Target, a bacterial BrnT family toxin: MIFEWDEEKNELNKSKHGISFEKATEVFDDPDRVEYFDELHSDEEDRWIVIGYAGDILFVVFTERESGNVTRLISARRATAYERREYYGNN

Starting nanobody, numbered sequentially along the chain: EVQLQASGGGLVQAGGSLRLSCAASGSIDKIYYMAWYRQSPGKERELVAKSASTFNKYADSVKGRFTISNDAAKNTVDLQMNSLKPEDTAVYYCNAQARVRGPVGRVRESVWGQGTQVTVSS

Modelled complex:
């Protein structure tokens, strides 16, 4: 899996959430991860959400490029209590 | 595994109509959306129409002529194609963005059906 992002957004995400996109990529190695379509924000380009483990349970927003060969990270944060229940409650 | 079965293609005169149908089967947890794409010789595959739970989206070239509809209970998507033009000639492919049942987790996959030829004669 190939990852990309806007470095300016990565720096903002680290400042705002304390999470680098480099670290956030680890959620895609989590076999227990849950993926959702972010329908409300998919008007120009499909946006997806993954809830998965990378030191803590993260909520990561991404798109796909190059016909699904490239995963572009948009934002990453710690999951809320509700979102953590989605992760654990189906495993 | 998830499989898509497409049907309904064929030869039609310009101004005519065709209805394409696609059904998803297999180990499906959830279908996020289904879509129709098409590919003409020498061109890249392009989106024709997409149907999600809260919206449908169409390529500009087919708006007003094509209607996408889905039946979530049957995991099917149909494309009603009216006022067909020779430019609509292509191989049409259905696609599903589905969450499949795996050994762990609930991972999304992009699944493609076999193409079906649509030919519009002048």
């Amino acid at each position: 899996m190939i990852f990309e992002w806007d470095e300016e957004k990565n720096e903002l995400n680290k400042s705002k959430h304390g999470i680098s996109f480099e670290k956030a990529t680890e959620v895609f190695d989590d076999p227990d991860r849950v993926e959702y379509f972010d329908e409300l924000h998919s008007d120009e380009e499909d946006r997806w959400i993954v809830i998965g483990y990378a030191g803590d349970i993260l909520f990561v927003v991404f798109t796909e490029r190059e016909s699904g060969n490239v995963t572009r990270l948009i934002s990453a944060r710690r999951a809320t209590a509700y979102e953590r229940r989605e992760y654990y409650g189906n495993n | 595994e998830v499989q898509l079965q497409a049907s309904g293609g064929g030869l039609v005169q310009a101004g005519g109509s065709l209805r394409l149908s696609c059904a998803a089967s297999g180990s499906i947890d959830k279908i996020y959306y289904m879509a129709w794409y098409r590919q003409s010789p020498g061109k890249e595959r392009e989106l024709v129409a997409k149907s999600a739970s809260t919206f449908n989206k169409y390529a500009d070239s087919v708006k007003g002529r094509f209607t996408i509809s889905n039946d979530a209970a049957k995991n099917t998507v149909d494309l009603q194609m009216n006022s067909l033009k020779p430019e609509d000639t292509a191989v049409y492919y259905c696609n599903a963005q589905a969450r499949v049942r795996g050994p762990v987790g609930r991972v999304r996959e992009s699944v493609w059906g076999q193409g079906t030829q649509v030919t519009v004669s002048s």

Every structure and outcome here reflects a computational prediction, and none was measured at the bench.

## Variant 1

Next to the starting sequence, the Tyr32Lys/Ser53Asn variant was predicted to bind far worse. In CDR1, Tyr32 had rested against target Tyr36, Phe37 and Trp48 and hydrogen-bonded to the Glu35 backbone, while Ser53 in CDR2 had bonded to target Glu39. The variant could not be placed reliably, perhaps because charged lysine suited that aromatic patch poorly.

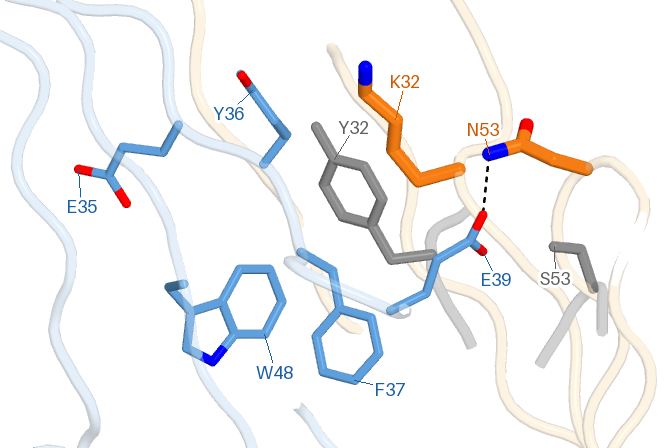
Tyr32Lys/Ser53Asn near target Tyr36, Phe37, Glu39 and Trp48, with old side chains gray, new ones orange and target residues blue. The close-ups each come from a single predicted structure, whose polar contacts are dashed; the text goes by what most predictions agree on, which may be fewer bonds.

## Variant 2

Predicted binding with Tyr33Val/Arg108Met worsened sharply. Tyr33 in CDR1 had touched target Phe37 and Trp48 and hydrogen-bonded to Asp46. Arg108 in CDR3 had lain against target Glu35 and Trp48 and formed a salt bridge with Glu64. No dependable complex emerged, and losing either the phenol ring or the positive charge could have been responsible.

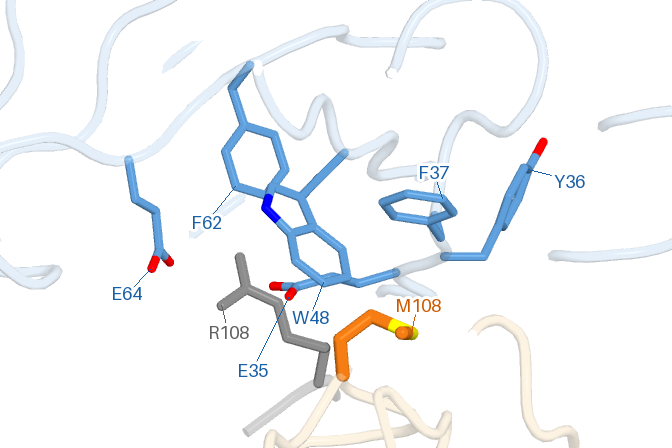
Arg108Met beside target Glu35, Trp48 and Glu64.

## Variant 3

The Tyr33Phe/Gly105Trp variant looked likely, as modelled, to bind less tightly than the parent sequence. Phe33 kept the ring contacts but lacked the hydroxyl that bonded to target Asp46. In CDR3, Trp105 lost glycine's backbone bond to target Pro31, and nearby Arg106 and Arg108 traded backbone bonds for other contacts. Either the missing hydroxyl or a disturbed loop could explain the decline.

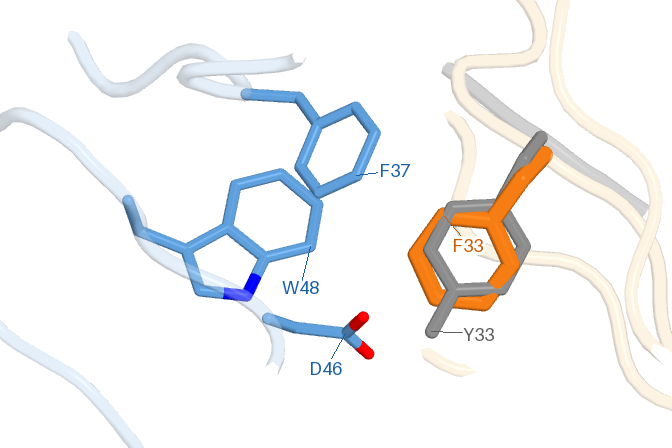
Tyr33Phe with target Phe37, Asp46 and Trp48.

## Variant 4

Compared with the parent sequence, Thr54Ala/Arg108Lys was predicted to bind much worse. No trustworthy binding geometry was found. Alanine removed the CDR2 hydroxyl that had bonded to target Glu39. Lysine kept the positive charge, but may have bridged target Trp48 and Glu64 less well than arginine with its longer reach and flat tip.

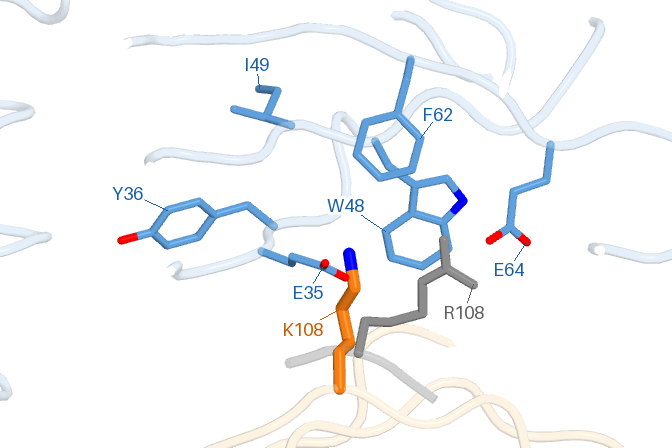
Arg108Lys overlaid on the parent's pose, near target Glu35, Trp48 and Glu64.

## Variant 5

Computed binding with Tyr33Arg/Thr54Tyr fell steeply. The new contacts were too uncertain to read. Although arginine might have paired with target Asp46, it removed the ring lying on target Phe37 and Trp48, and tyrosine may have been too bulky for threonine's place beside target Glu39.

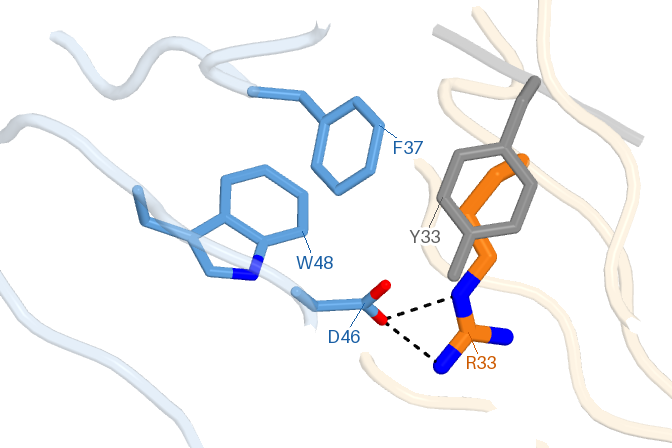
Tyr33Arg beside target Phe37, Asp46 and Trp48.

## Variant 6

The prediction suggested that Ala52Val/Ser53Gly might well bind far less tightly than the parent sequence. Both original CDR2 residues had met target Glu39, Ala52 through packing and Ser53 through hydrogen bonds. The variant found no convincing placement. Branched valine may have crowded the site, or glycine may have loosened the loop.

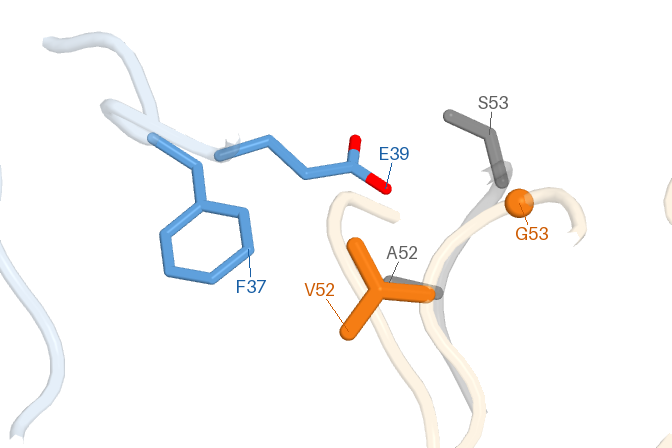
Ala52Val/Ser53Gly overlaid on the parent's pose, near target Phe37 and Glu39.

## Variant 7

Next to the parent sequence, Phe55Tyr/Arg99Lys was predicted to bind worse. Tyr55 in CDR2 still lay against target Phe37 and Glu39, and Lys99 in CDR3, like the arginine, only grazed the target. Elsewhere, binder Arg108 gained a salt bridge to target Glu35, but Gly105 and Arg106 lost their backbone pairing with the target, which may have mattered more.

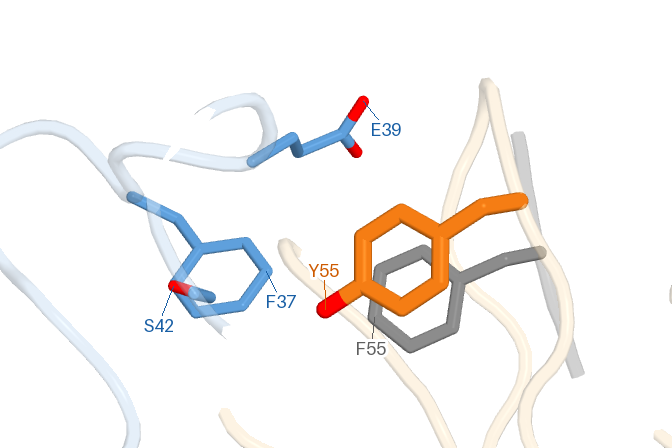
Phe55Tyr with target Phe37, Glu39 and Ser42.

## Variant 8

Predicted binding with Tyr32Phe/Ser53Glu improved, and both substitutions entered the parent sequence. Phe32 stayed against target Tyr36, Phe37 and Trp48 while giving up the bond to the Glu35 backbone, suggesting that the ring mattered more than the hydroxyl. Glu53 kept a backbone bond to target Glu39 but brought two negative charges together. These contacts did not readily explain the gain.

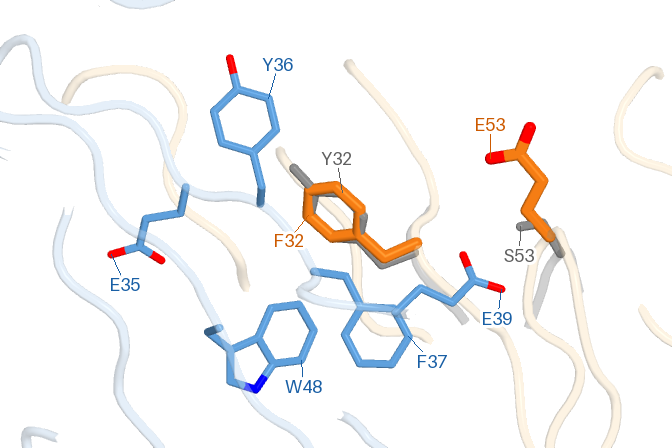
Tyr32Phe/Ser53Glu near target Tyr36, Phe37, Glu39 and Trp48.

## Variant 9

As modelled, Lys50Asp/Gly105Met seemed likely to bind much less tightly than the new parent sequence. Lys50 in CDR2 had formed a salt bridge with target Asp46, and Gly105 a backbone bond with target Pro31. The variant's position was unresolved, but aspartate plausibly turned attraction into repulsion, and methionine may have restricted the CDR3 backbone.

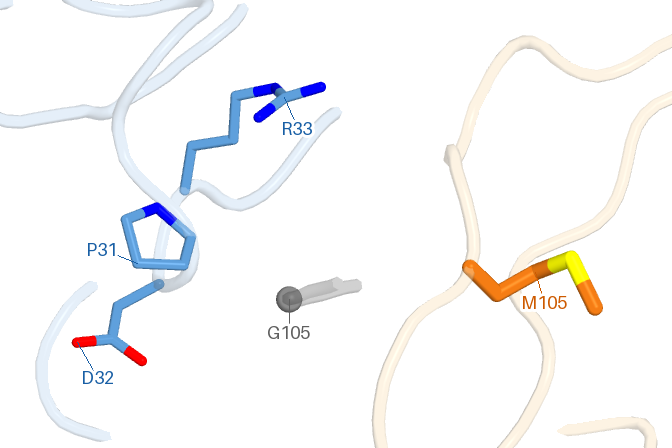
Gly105Met overlaid on the parent's pose, near target Pro31, Asp32 and Arg33.

## Variant 10

Against the parent sequence, Tyr33Trp/Val107Leu was predicted to bind far worse. Trp33 still touched target Phe37 and bonded to Asp46 but no longer met Trp48. Leu107 in CDR3 leaned on target Arg33 as valine had. The larger ring may have fitted poorly, though so modest a contact change hardly explained the size of the drop.

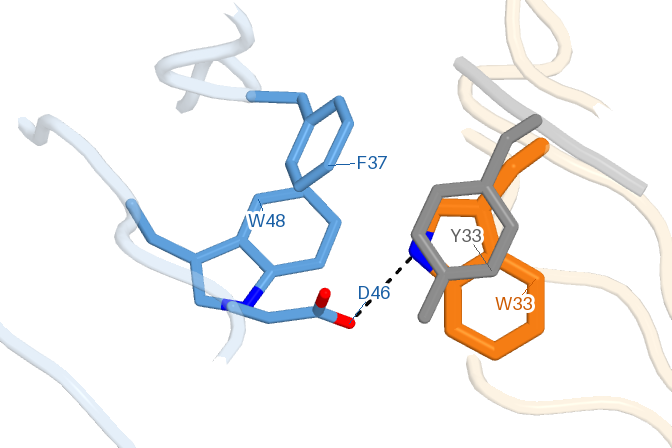
Tyr33Trp beside target Phe37, Asp46 and Trp48.

## Variant 11

Computed binding with Arg99Lys/Val107Gly worsened greatly. In the current parent sequence, Arg99 lay against target Val34 and bonded to the Glu35 backbone, while Val107 touched target Arg33. No reliable complex was obtained. Lysine may have missed arginine's hydrogen bond, and glycine removed a packing side chain while probably making CDR3 floppier.

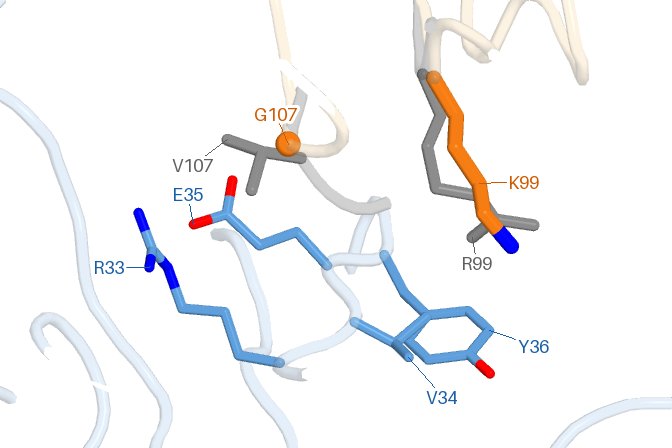
Arg99Lys/Val107Gly overlaid on the parent's pose, near target Arg33, Val34 and Glu35.

## Variant 12

The Glu53Lys/Val104Glu variant was expected to bind more tightly than the parent sequence, and both substitutions were carried forward. Val104 in CDR3 had only brushed target Pro31, whereas Glu104 made a salt bridge and a backbone hydrogen bond with target Arg33. Lys53 lost the backbone bond to target Glu39 but removed the like-charge pairing. Binder Arg101 also gained a bond to the target's Asn90 backbone. Better charge matching at either site may have helped.

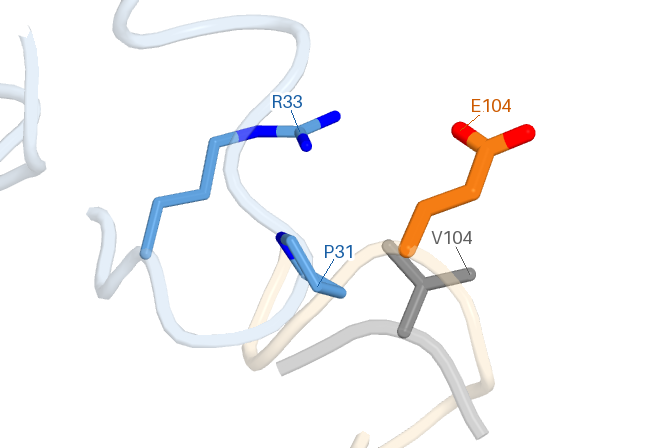
Val104Glu with target Pro31 and Arg33.

## Variant 13

Next to the updated parent sequence, Pro103Tyr/Arg106His was predicted to bind much worse. In CDR3, His106 preserved the backbone pairing with target Arg33 and Glu35, while Tyr103 lost proline's glancing contact with target Pro31. Binder Glu104 let go of target Arg33, and Arg101 of target Asn90, suggesting that the original residues had helped shape the loop.

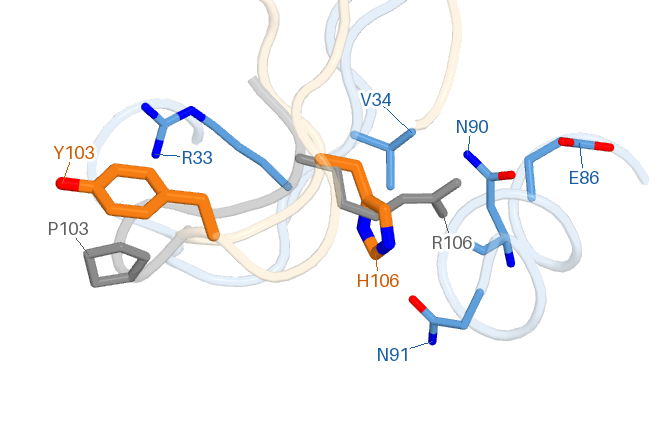
Pro103Tyr/Arg106His near target Arg33, Val34, Glu86 and Asn90.

## Variant 14

Modelled binding with Ala52Asn/Arg108Ile worsened sharply. The nanobody had no well-defined placement. Ala52 had only skimmed target Phe37 and Glu39, although a larger residue might not have fitted there. Isoleucine could not replace the salt bridge from Arg108 to target Glu64, a plausible cost.

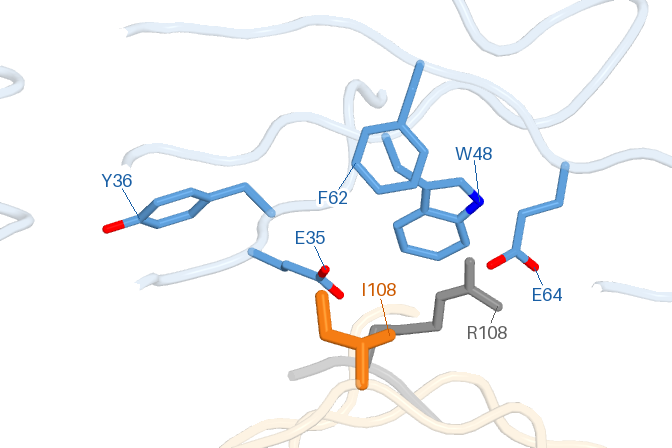
Arg108Ile overlaid on the parent's pose, near target Glu35, Trp48 and Glu64.

## Variant 15

By prediction, Phe32Tyr/Glu104Asp might well bind far less tightly than the parent sequence. Tyr32 recovered its bond to the target's Glu35 backbone, and binder Arg106 gained bonds to the backbone of target Tyr87 and Gly89. Asp104 kept its backbone bond to target Arg33 but lost the salt bridge, probably through shorter reach. The added hydrogen bonds apparently did not offset that loss or a possible cost of burying the hydroxyl.

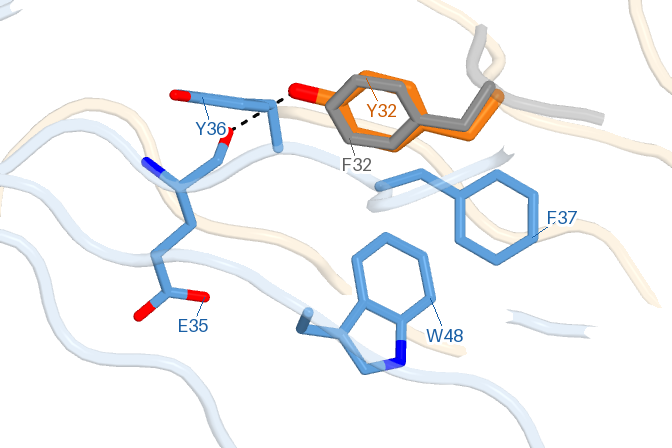
Phe32Tyr with target Glu35, Tyr36, Phe37 and Trp48.

## Variant 16

Compared with the parent sequence, Phe55Asn/Arg99Leu was predicted to bind far worse. Asn55 stayed against target Glu39 and added a backbone bond, but Leu99 lost arginine's hold on target Val34 and Glu35. The nanobody shifted, separating its Phe32 from target Phe37 and its Arg101 from target Asn90. Either substitution could have prompted the movement.

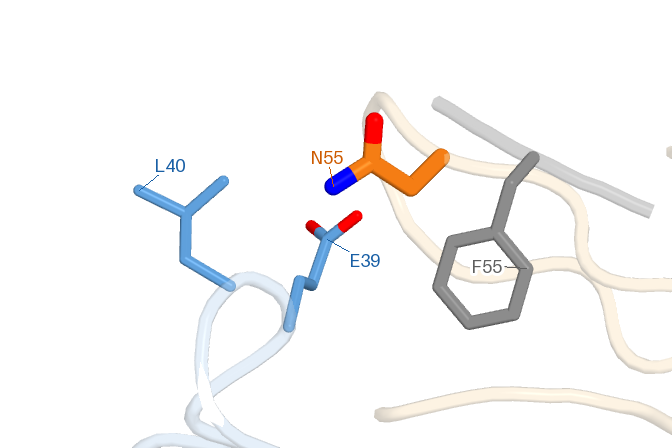
Phe55Asn beside target Glu39 and Leu40.

## Final design and target preferences

The best design was variant 12, which differed from the start by Tyr32Phe/Ser53Lys/Val104Glu. It was predicted to bind far better than the starting nanobody, with moderate confidence in the interface.

Final sequence: EVQLQASGGGLVQAGGSLRLSCAASGSIDKIFYMAWYRQSPGKERELVAKSAKTFNKYADSVKGRFTISNDAAKNTVDLQMNSLKPEDTAVYYCNAQARVRGPEGRVRESVWGQGTQVTVSS

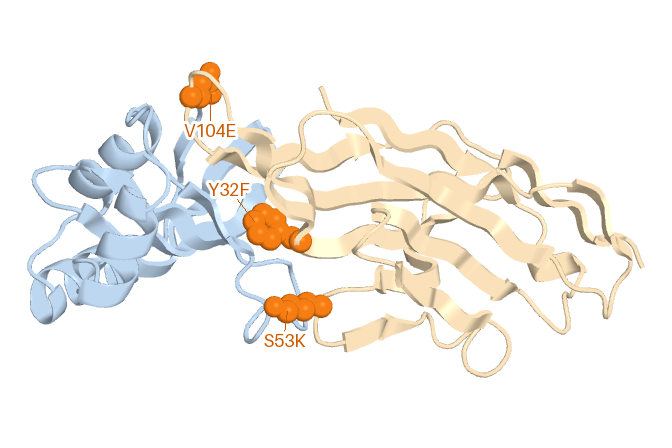
The final complex, with the target pale blue, the binder pale orange and side chains that differ from the start as orange spheres.

Substitutions always came in pairs, so preferences at single positions remained inferences. The predictions favored aromatic CDR1 residues against target Phe37 and Trp48: phenylalanine at binder position 32, and tyrosine at 33, whose hydroxyl reached target Asp46. Around them, they favored opposite charges, pairing binder Lys50, Glu104 and Arg108 with target Asp46, Arg33 and Glu64, respectively.

In CDR2, they favored a small residue at 52, with threonine at 54 and phenylalanine at 55 against target Glu39, while position 53 accepted either charge. In CDR3, they favored Arg99 beside target Val34, and backbone pairing from Gly105 and Arg106 to target Pro31, Arg33 and Glu35.

The predictions argued against losing the CDR1 rings, placing an acid at binder position 50, or adding bulk at 103 or 105. Even conservative changes, including Arg99Lys, Glu104Asp and Arg108Lys, appeared only in variants with weaker predicted binding, suggesting that this target required matching reach and shape as well as charge.